The target is a periplasmic heavy metal sensor from Bacteroidales. Its binding site is largely helical, with some loop segments, and combines aromatic and aliphatic side chains with many arginines and lysines.

Target sequence: MKRFLLILAIALTTLQVYGQGNRKFDPKKFEAELEQFIVTDAALTPQEASAFFPIYKEMQRKQRMLFNKVRRYRHVDIGDDKSCLEAIKNRDEAELEIKKLQQQYHLKFCEILPAKKVLRIIRAEDKFHRQAFRRATGRK

The binder is a 93-residue miniprotein with three helices. All structures and binding outcomes described here are computational predictions, and none comes from an experiment.

Starting sequence: SFKLITKKERKELKAGLQFIAQILADISQEPDPDMKELSAFFMFMILEGARSEYLDNPNNEEFELIYKTLGRMFDALEDGESPETIKAIAEEV

In silico complex, binder last:
């Protein structure tokens, strides 16, 4: 049960209260909840968290710019073959850039954390995203 | 195995998608560009979570509907569509 379920409940309750109370989505609170979830699920010590999160925030900032490019190319009206081919190429290039960025930062994380903890962090991000999706849609 | 959504599950899903659509509509009208970009990014992480669930469960009609509907809402947000257009996508569910 522990801190993991408490942190999860807080994050998911924030999403639900936002919709019920006319309050705006609070991205800084959501970010703090993600970071706390990572600490708990990957079992980071305070020293490990202190070294990790500055680098993690740098990766996230760069990811935001690249995800904006992916979103731009994700939905393109079906037109002639030339415009469709160009959309396919641009989408694939943007997704490749995101994967290259992730690879670079995963290697940086392994320079300061044991690889087993880095793998736990990657899994924790996925767990958090899936749980946020399930709570936002009323799923468990 | 293939899983079909029940009528009750569809009604609950629609309510959840309407909730997310309202958040995205509010983001479309956010006057602070830094807060708008940050909010859109974290809501996009929810879409990535939906994608992960759909890819792991491709025969689940509910996960497919969620992922495709969220994708349309995010495309509308990226294209600068009105808050009304974004919310209307959830109503089609």
């Amino acid at each position: 049960m522990k801190r993991f379920l408490l942190i999860l409940a807080i994050a998911l309750t924030t999403l639900q209260v936002y919709g019920q109370g006319n309050r705006k989505f609070d991205p800084k609170k959501f970010e703090a909840e993600l970071e706390q979830f990572i600490v708990t699920d990957a079992a980071l010590t305070p020293q490990e968290a202190s070294a990790f999160f500055p680098i993690y925030k740098e990766m996230q900032r760069k990811q935001r710019m690249l995800f904006n490019k992916v979103r731009r190319y994700r939905h393109v009206d079906i037109g002639d073959d030339k415009s469709c081919l160009e959309a396919i190429k641009n989408r694939d290039e943007a997704e490749l850039e995101i994967k290259k960025l992730q690879q670079q930062y995963h290697l940086k994380f392994c320079e300061i954390l044991p690889a087993k903890k880095v793998l736990r962090i990657i899994r924790a991000e996925d767990k958090f995203h899936r749980q946020a999706f399930r709570r936002a849609t009323g799923r468990k | 195995s293939f899983k079909l959504i029940t009528k009750k599950e569809r009604k609950e899903l629609k309510a959840g998608l309407q909730f997310i659509a309202q958040i995205l509509a509010d983001i479309s009208q956010e006057p602070d560009p830094d807060m708008k970009e940050l909010s859109a990014f974290f809501m996009f992480m929810i879409l990535e979570g939906a994608r992960s669930e759909y890819l792991d469960n491709p025969n689940n009609e509910e996960f497919e509907l969620i992922y495709k509907t969220l994708g349309r809402m995010f495309d509308a947000l990226e294209d600068g569509e009105s808050p009304e257009t974004i919310k209307a996508i959830a109503e089609e569910v």

In the starting design, the binder's second helix supplies much of the interface, lying against target residues that include Phe25, Pro27, Phe30, Phe67 and Phe133. Acidic side chains of the binder pair with target Lys24, Arg71, Arg130, Arg134 and Arg139. Each mutant is made from the best design so far, initially this one, and is judged against it.

The mutation p.Phe74Ile, in the third helix, leaves predicted binding about the same. Neither the phenylalanine nor the smaller isoleucine keeps up a contact with the target, which suggests that the interface has little need of a ring here. The starting design is retained.

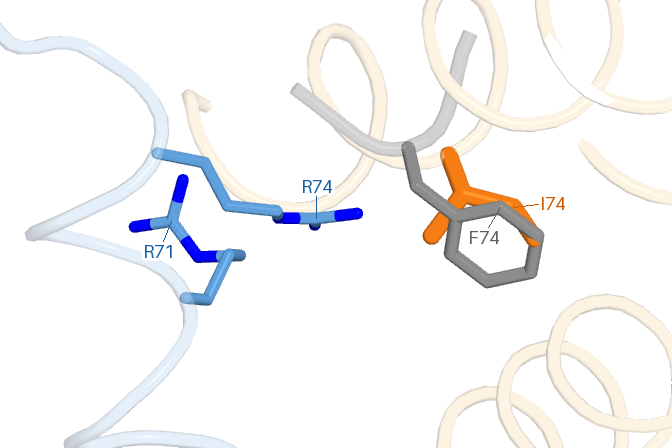
Binder mutation p.Phe74Ile is shown with target Arg71 and Arg74, with the old side chain gray, the new one orange and target residues blue. In every panel, a dashed line is a polar contact in that particular model; the text goes by what most predictions agree on, which may be fewer bonds.

With p.Glu78Gln, further along that helix, the design is about as likely to bind, by the model. The glutamate forms a salt bridge with target Arg71. The neutral glutamine instead lies against target Asn68, Arg71 and Arg72 and hydrogen-bonds to the Asn68 backbone, perhaps making up for the lost charge pair. The mutation is not kept.

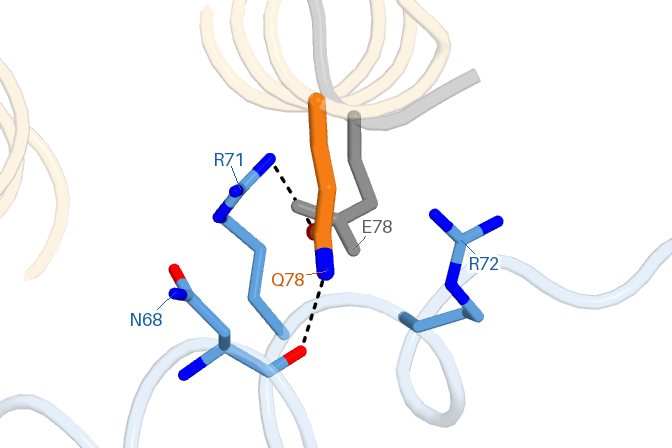
Binder mutation p.Glu78Gln is shown with target Asn68, Arg71 and Arg72.

Shortening another third-helix acid, through p.Glu62Asp, makes no appreciable difference to predicted binding. Aspartate preserves the salt bridge with target Arg139 but gives up the glutamate's packing against it, so that packing appears dispensable. Glutamate stays in place.

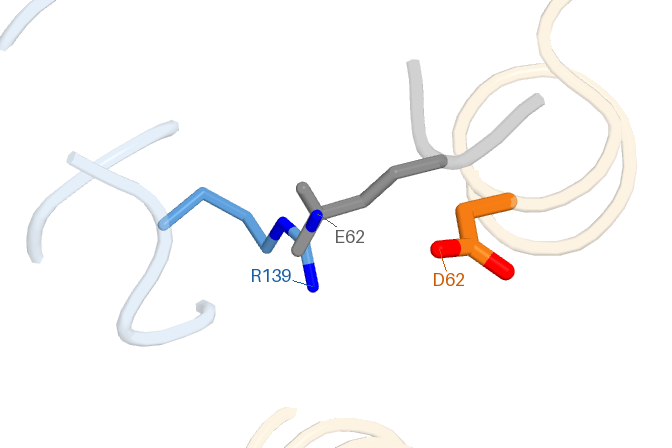
Binder mutation p.Glu62Asp appears with target Arg139.

The double mutant p.Glu30Val + p.Glu62Leu is less likely to bind, by the model. Binder Glu30, in the loop between the first two helices, pairs with target Lys24, just as binder Glu62 pairs with target Arg139. Hydrocarbon side chains can form neither salt bridge. That loss is a plausible cause, but the mutant cannot be placed reliably on the target, and the effects of the two mutations cannot be separated.

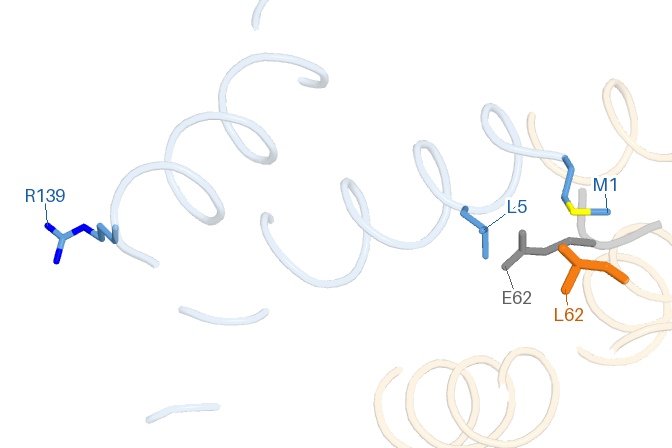
Binder mutation p.Glu62Leu is drawn with target Met1, Leu5 and Arg139.

In the second helix, p.Phe41Val is predicted to diminish binding. The phenylalanine spans target Gln63, Arg64 and Phe67, whereas the short, branched valine reaches only Arg64. Binder Leu38 also loses its contact with target Arg64, and binder Glu78 its salt bridge with target Arg71. The broad ring probably covers a surface that valine cannot.

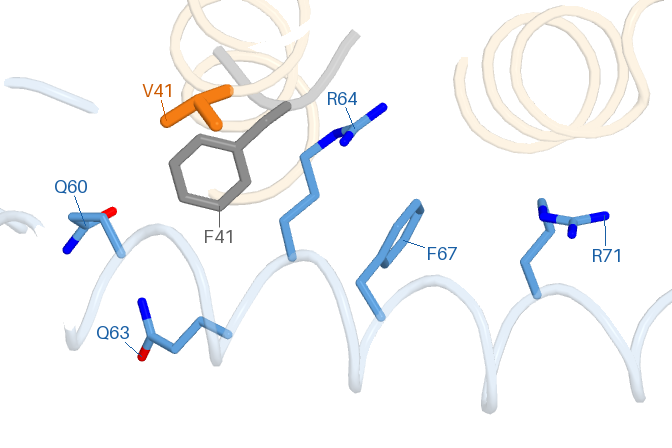
Binder mutation p.Phe41Val is shown with target Gln60, Gln63, Arg64, Phe67 and Arg71.

Introducing prolines with p.Glu37Pro + p.Phe41Pro makes binding far less likely, by the model. The mutations remove the glutamate that hydrogen-bonds to target Asn68 and the ring that rests on target Phe67, and no dependable bound arrangement emerges. Proline also lacks the backbone amide hydrogen that a helix uses, so the second helix may be distorted.

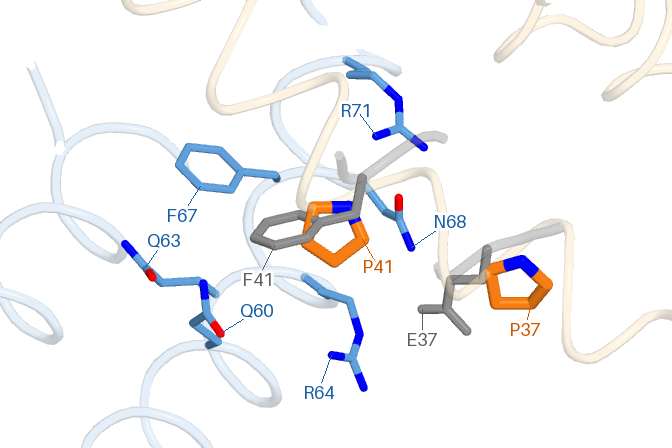
The mutant p.Glu37Pro + p.Phe41Pro is overlaid on the earlier design's pose, with target Gln60, Gln63, Arg64, Phe67, Asn68 and Arg71.

On its own, p.Phe41Pro is also predicted to diminish binding greatly, so a large loss does not require the proline at binder position 37. The geometry of the complex is again uncertain. Proline costs more than valine here, consistent with a strained backbone adding to the loss of the ring.

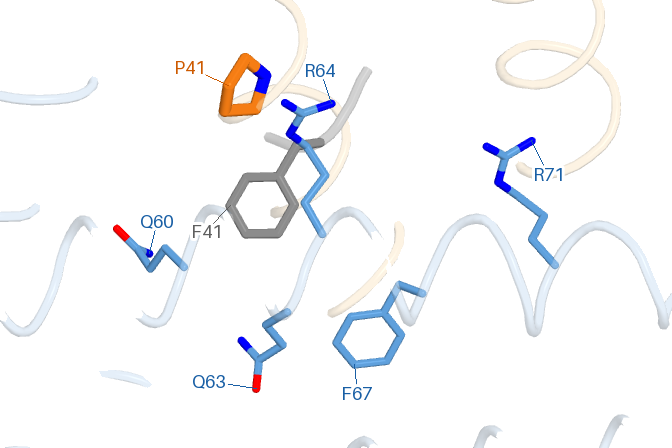
Binder mutation p.Phe41Pro appears with target Gln60, Gln63, Arg64, Phe67 and Arg71.

The model finds p.Glu30Ile + p.Glu62Gln less likely to bind than the starting design. Glutamine keeps the size and polarity of glutamate, but neither new residue offers a negative charge to target Lys24 or Arg139. Once more, at least one of the original acids seems to matter, although the mutant's placement is too doubtful for its contacts to be read.

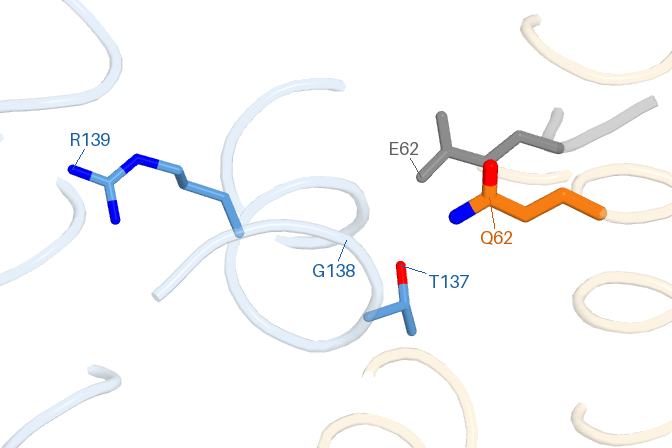
Binder mutation p.Glu62Gln is drawn with target Thr137, Gly138 and Arg139.

The second-helix pair p.Glu37Trp + p.Met43Leu diminishes predicted binding. Before mutation, the glutamate hydrogen-bonds to target Asn68 and the methionine touches target Phe25. A bulky indole may suit the polar spot poorly, or branched leucine may fit less well than flexible methionine. Without a trustworthy structure of this complex, both remain conjectures.

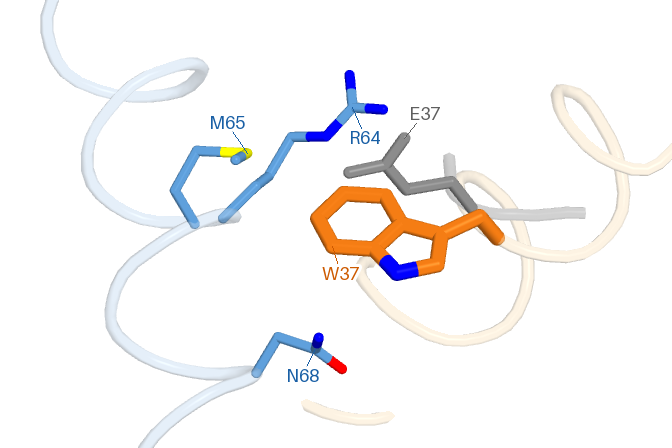
Binder mutation p.Glu37Trp is shown with target Arg64, Met65 and Asn68.

In the same helix, p.Phe44Arg is predicted to boost binding greatly, and this mutant becomes the best design so far. The phenylalanine lies against target Phe67, Arg71 and Arg74, yet the arginine has no lasting target contact, so the local contacts do not explain the gain. The binder may settle better as a whole: its Gln22 gains a backbone hydrogen bond with target Tyr18, and its Ser39 and Phe41 reach target Pro27 and Gln60, respectively. In exchange, binder Phe42 leaves target Phe25, and binder Glu78 loses its salt bridge with target Arg71.

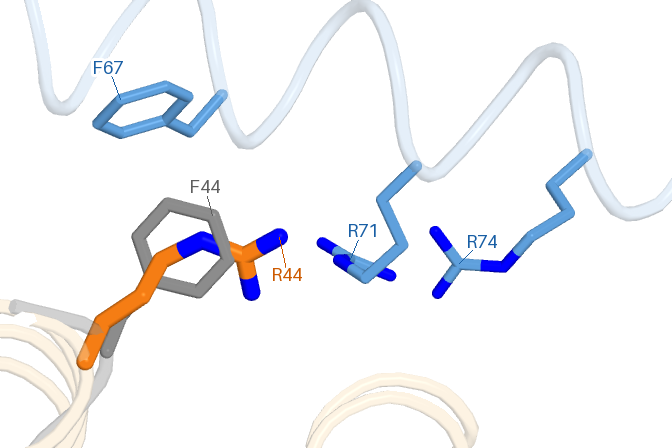
Binder mutation p.Phe44Arg appears with target Phe67, Arg71 and Arg74.

Added to the design carrying Arg44, p.Leu70Phe makes binding far less likely, by the model. Neither side chain at this third-helix position steadily touches the target. Elsewhere, despite some new contacts, binder Gln22, Ile46 and Glu48 lose interactions with target Tyr18, Ala136 and His129, respectively. The larger ring may act indirectly, by disturbing how the binder's helices fit together.

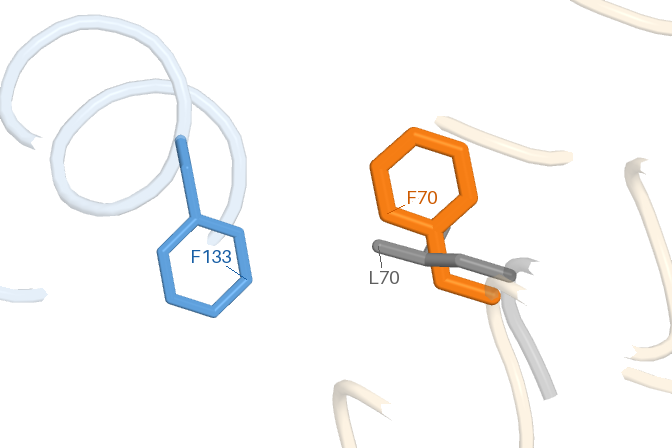
Binder mutation p.Leu70Phe is drawn with target Phe133.

Predicted binding holds level with p.Ile46Met + p.Ile66Ala, and the pair is not carried forward. In the second helix, methionine meets the same target residues as isoleucine: Leu15, Ala132, Phe133 and Ala136. In the third, alanine still touches target Phe133, and binder Leu70 now joins it. This hydrophobic patch seems to accept more than one arrangement of nonpolar side chains.

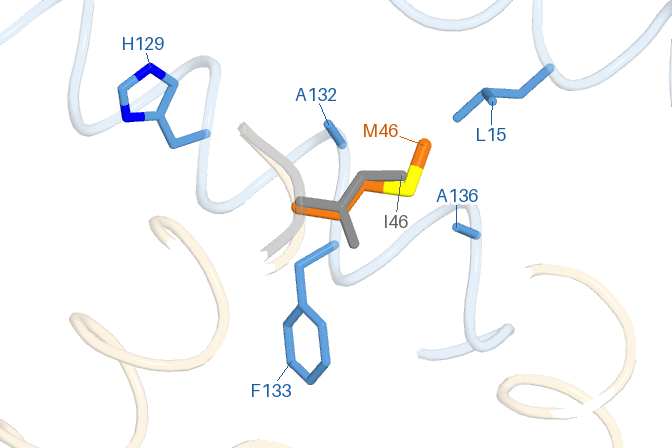
Binder mutation p.Ile46Met is shown with target Leu15, His129, Ala132, Phe133 and Ala136.

The combination p.Ile20Arg + p.Glu30Gln is predicted to diminish binding sharply. The first-helix isoleucine rests on target Ala136, while the arginine only grazes target Ala132. The loop glutamine loses the salt bridge to target Lys24. The binder also shifts on the target, and its Phe19 and Gln22 lose their contacts with target Tyr18. A charge in a nonpolar patch, the missing salt bridge, or both could be responsible.

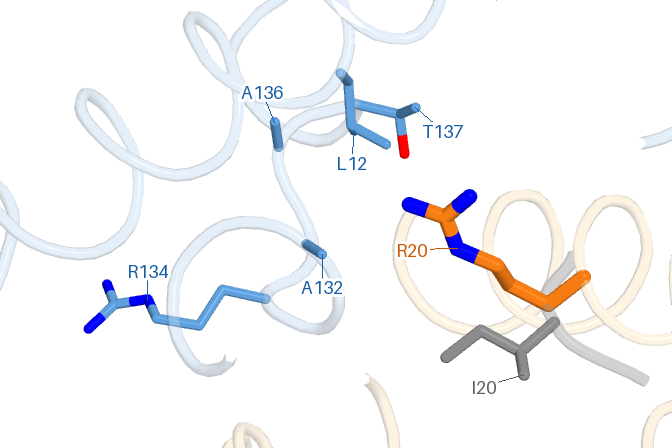
Binder mutation p.Ile20Arg appears with target Leu12, Ala132, Arg134, Ala136 and Thr137.

By the model, p.Phe42Ser + p.Glu78Leu is neither more nor less likely to bind, and it is set aside. The second-helix phenylalanine contacts target Pro27, Phe30 and Glu31, whereas serine touches target Phe25 and Pro27 and hydrogen-bonds to Glu31. The leucine forfeits the glutamate's salt bridge, now with target Arg74, but lies against target Phe67 and Arg71 and makes a backbone hydrogen bond with the latter. The gains and losses may roughly cancel.

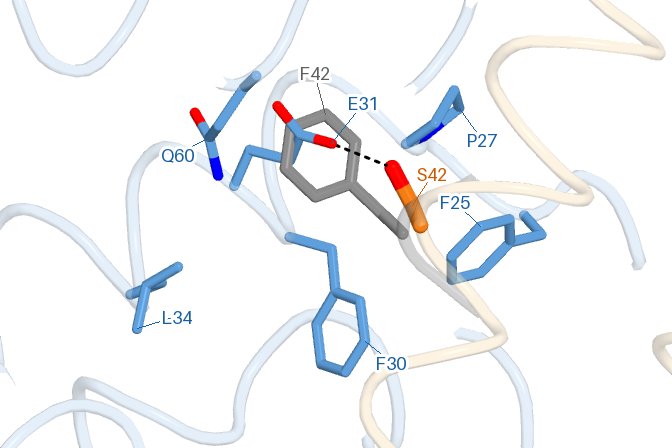
Binder mutation p.Phe42Ser is drawn with target Phe25, Pro27, Phe30, Glu31, Leu34 and Gln60.

With p.Met45Lys, in the second helix, predicted binding falls steeply. Methionine nestles against target Leu34, Phe128 and His129, and lysine retains only His129. Binder Phe19 and Gln22 also lose their contacts with target Tyr18. The two side chains have similar reach, so the likely problem is the cost of bringing a charged amino group into a largely hydrophobic site.

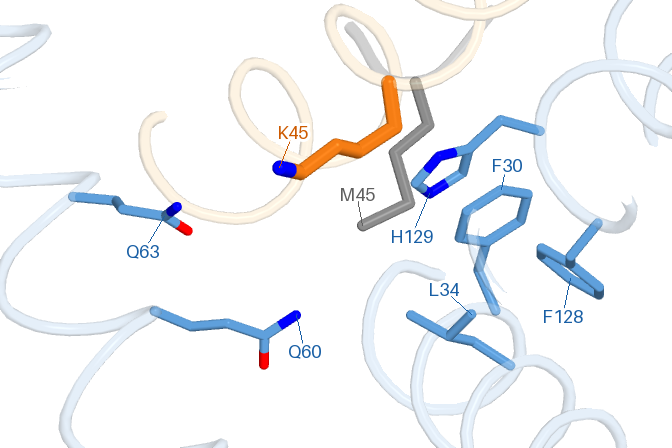
Binder mutation p.Met45Lys is shown with target residues including Phe30, Leu34, Phe128 and His129.

The mutant p.Phe19Tyr + p.Glu62Trp is about as likely to bind as the best design so far, by the model, and does not replace it. In the first helix, tyrosine keeps the ring's contacts with target Tyr18 and Ala136, though not with Gly19. Tryptophan loses the salt bridge to target Arg139 but still lies against that residue. Aromatic rings can interact favorably with arginine, which may be why the acid can be spared here.

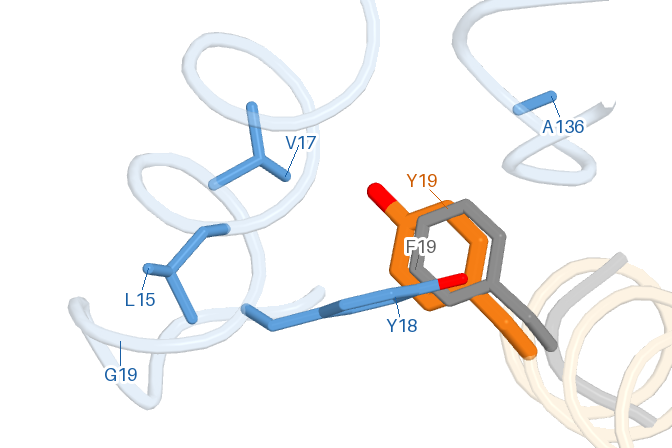
Binder mutation p.Phe19Tyr appears with target Leu15, Val17, Tyr18, Gly19 and Ala136.

Together, p.Glu12Arg + p.Ile66Gly are predicted to boost binding, and both are carried forward. The first-helix glutamate only brushes target Arg139. Its replacement contacts target Gly138, although it brings a like charge close to Arg139. Glycine gives up the isoleucine's contact with target Phe133, but binder Leu70 reaches that ring and binder Phe63 gains target Arg139. Removing bulk may let these neighbors settle against the target, though neither mutation can be credited alone.

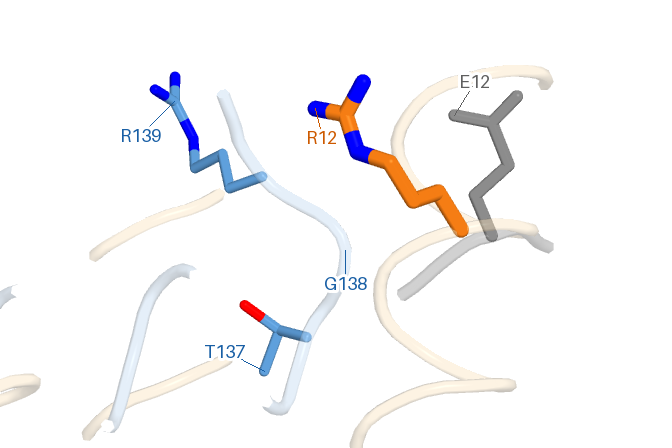
Binder mutation p.Glu12Arg is drawn with target Thr137, Gly138 and Arg139.

On this new background, p.Phe41Lys makes the design less likely to bind, by the model. The ring covers target Gln60, Gln63, Arg64 and Phe67, but lysine touches only Gln60, and binder Leu38 loses target Arg64. As with valine, reduced packing is the probable cause, perhaps compounded by a positive charge near that arginine.

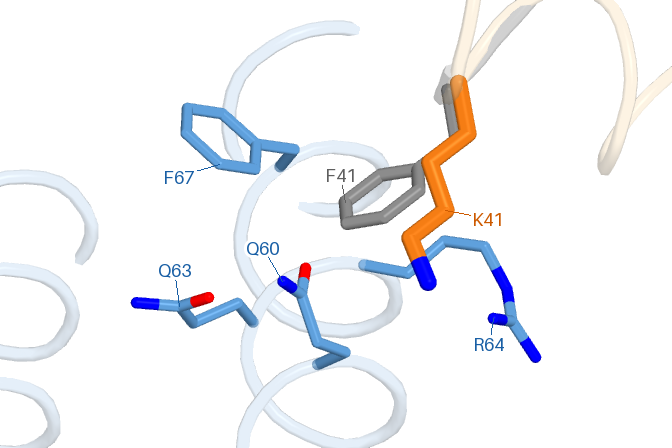
Binder mutation p.Phe41Lys is shown with target Gln60, Gln63, Arg64 and Phe67.

The best design overall carries p.Glu12Arg + p.Phe44Arg + p.Ile66Gly and is far more likely to bind than the starting design, by the model. Its interface is predicted with confidence.

Final sequence: SFKLITKKERKRLKAGLQFIAQILADISQEPDPDMKELSAFFMRMILEGARSEYLDNPNNEEFELGYKTLGRMFDALEDGESPETIKAIAEEV

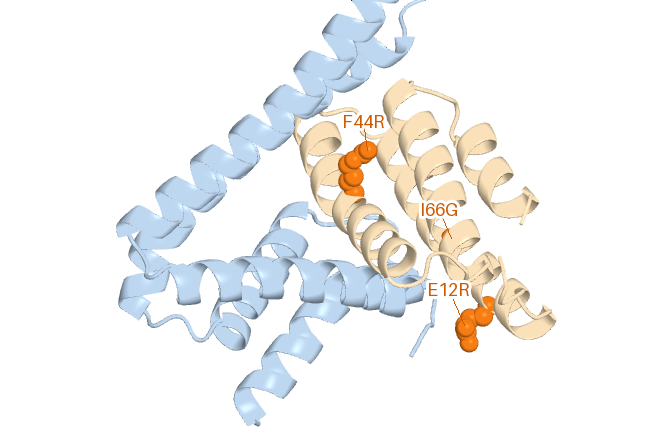
The whole final complex is shown with the target pale blue, the binder pale orange and the side chains that differ from the start as orange spheres.

Against this target, the predictions favor an unbroken second helix with a largely hydrophobic face. The clearest preferences are phenylalanine at binder position 41, across target Gln60, Gln63, Arg64 and Phe67, and nonpolar methionine at 45, against target Leu34 and His129. Nonpolar residues at binder positions 20, 46, 63 and 70 cover the patch around target Phe133 and Ala136. More hydrophobic bulk is not always favored, however. Binder position 44 does far better with arginine than with phenylalanine, and glycine at 66 is favored in combination with arginine at 12.

Around this core, acids complement the target's basic residues: binder Glu30 meets target Lys24, binder Glu53 and Asp56 meet target Arg130, and binder Asp75, Glu78 and Asp79 meet target Arg74. Glu30 seems worth keeping, since every mutant lacking it fares worse, although it is never changed alone. Binder positions 62, 74 and 78 accept some substitutions, as do 19, 42 and 46 within the pairs examined. The changes to the binder that the predictions argue against most directly are valine, lysine and especially proline at 41, lysine at 45, and phenylalanine in place of leucine at 70.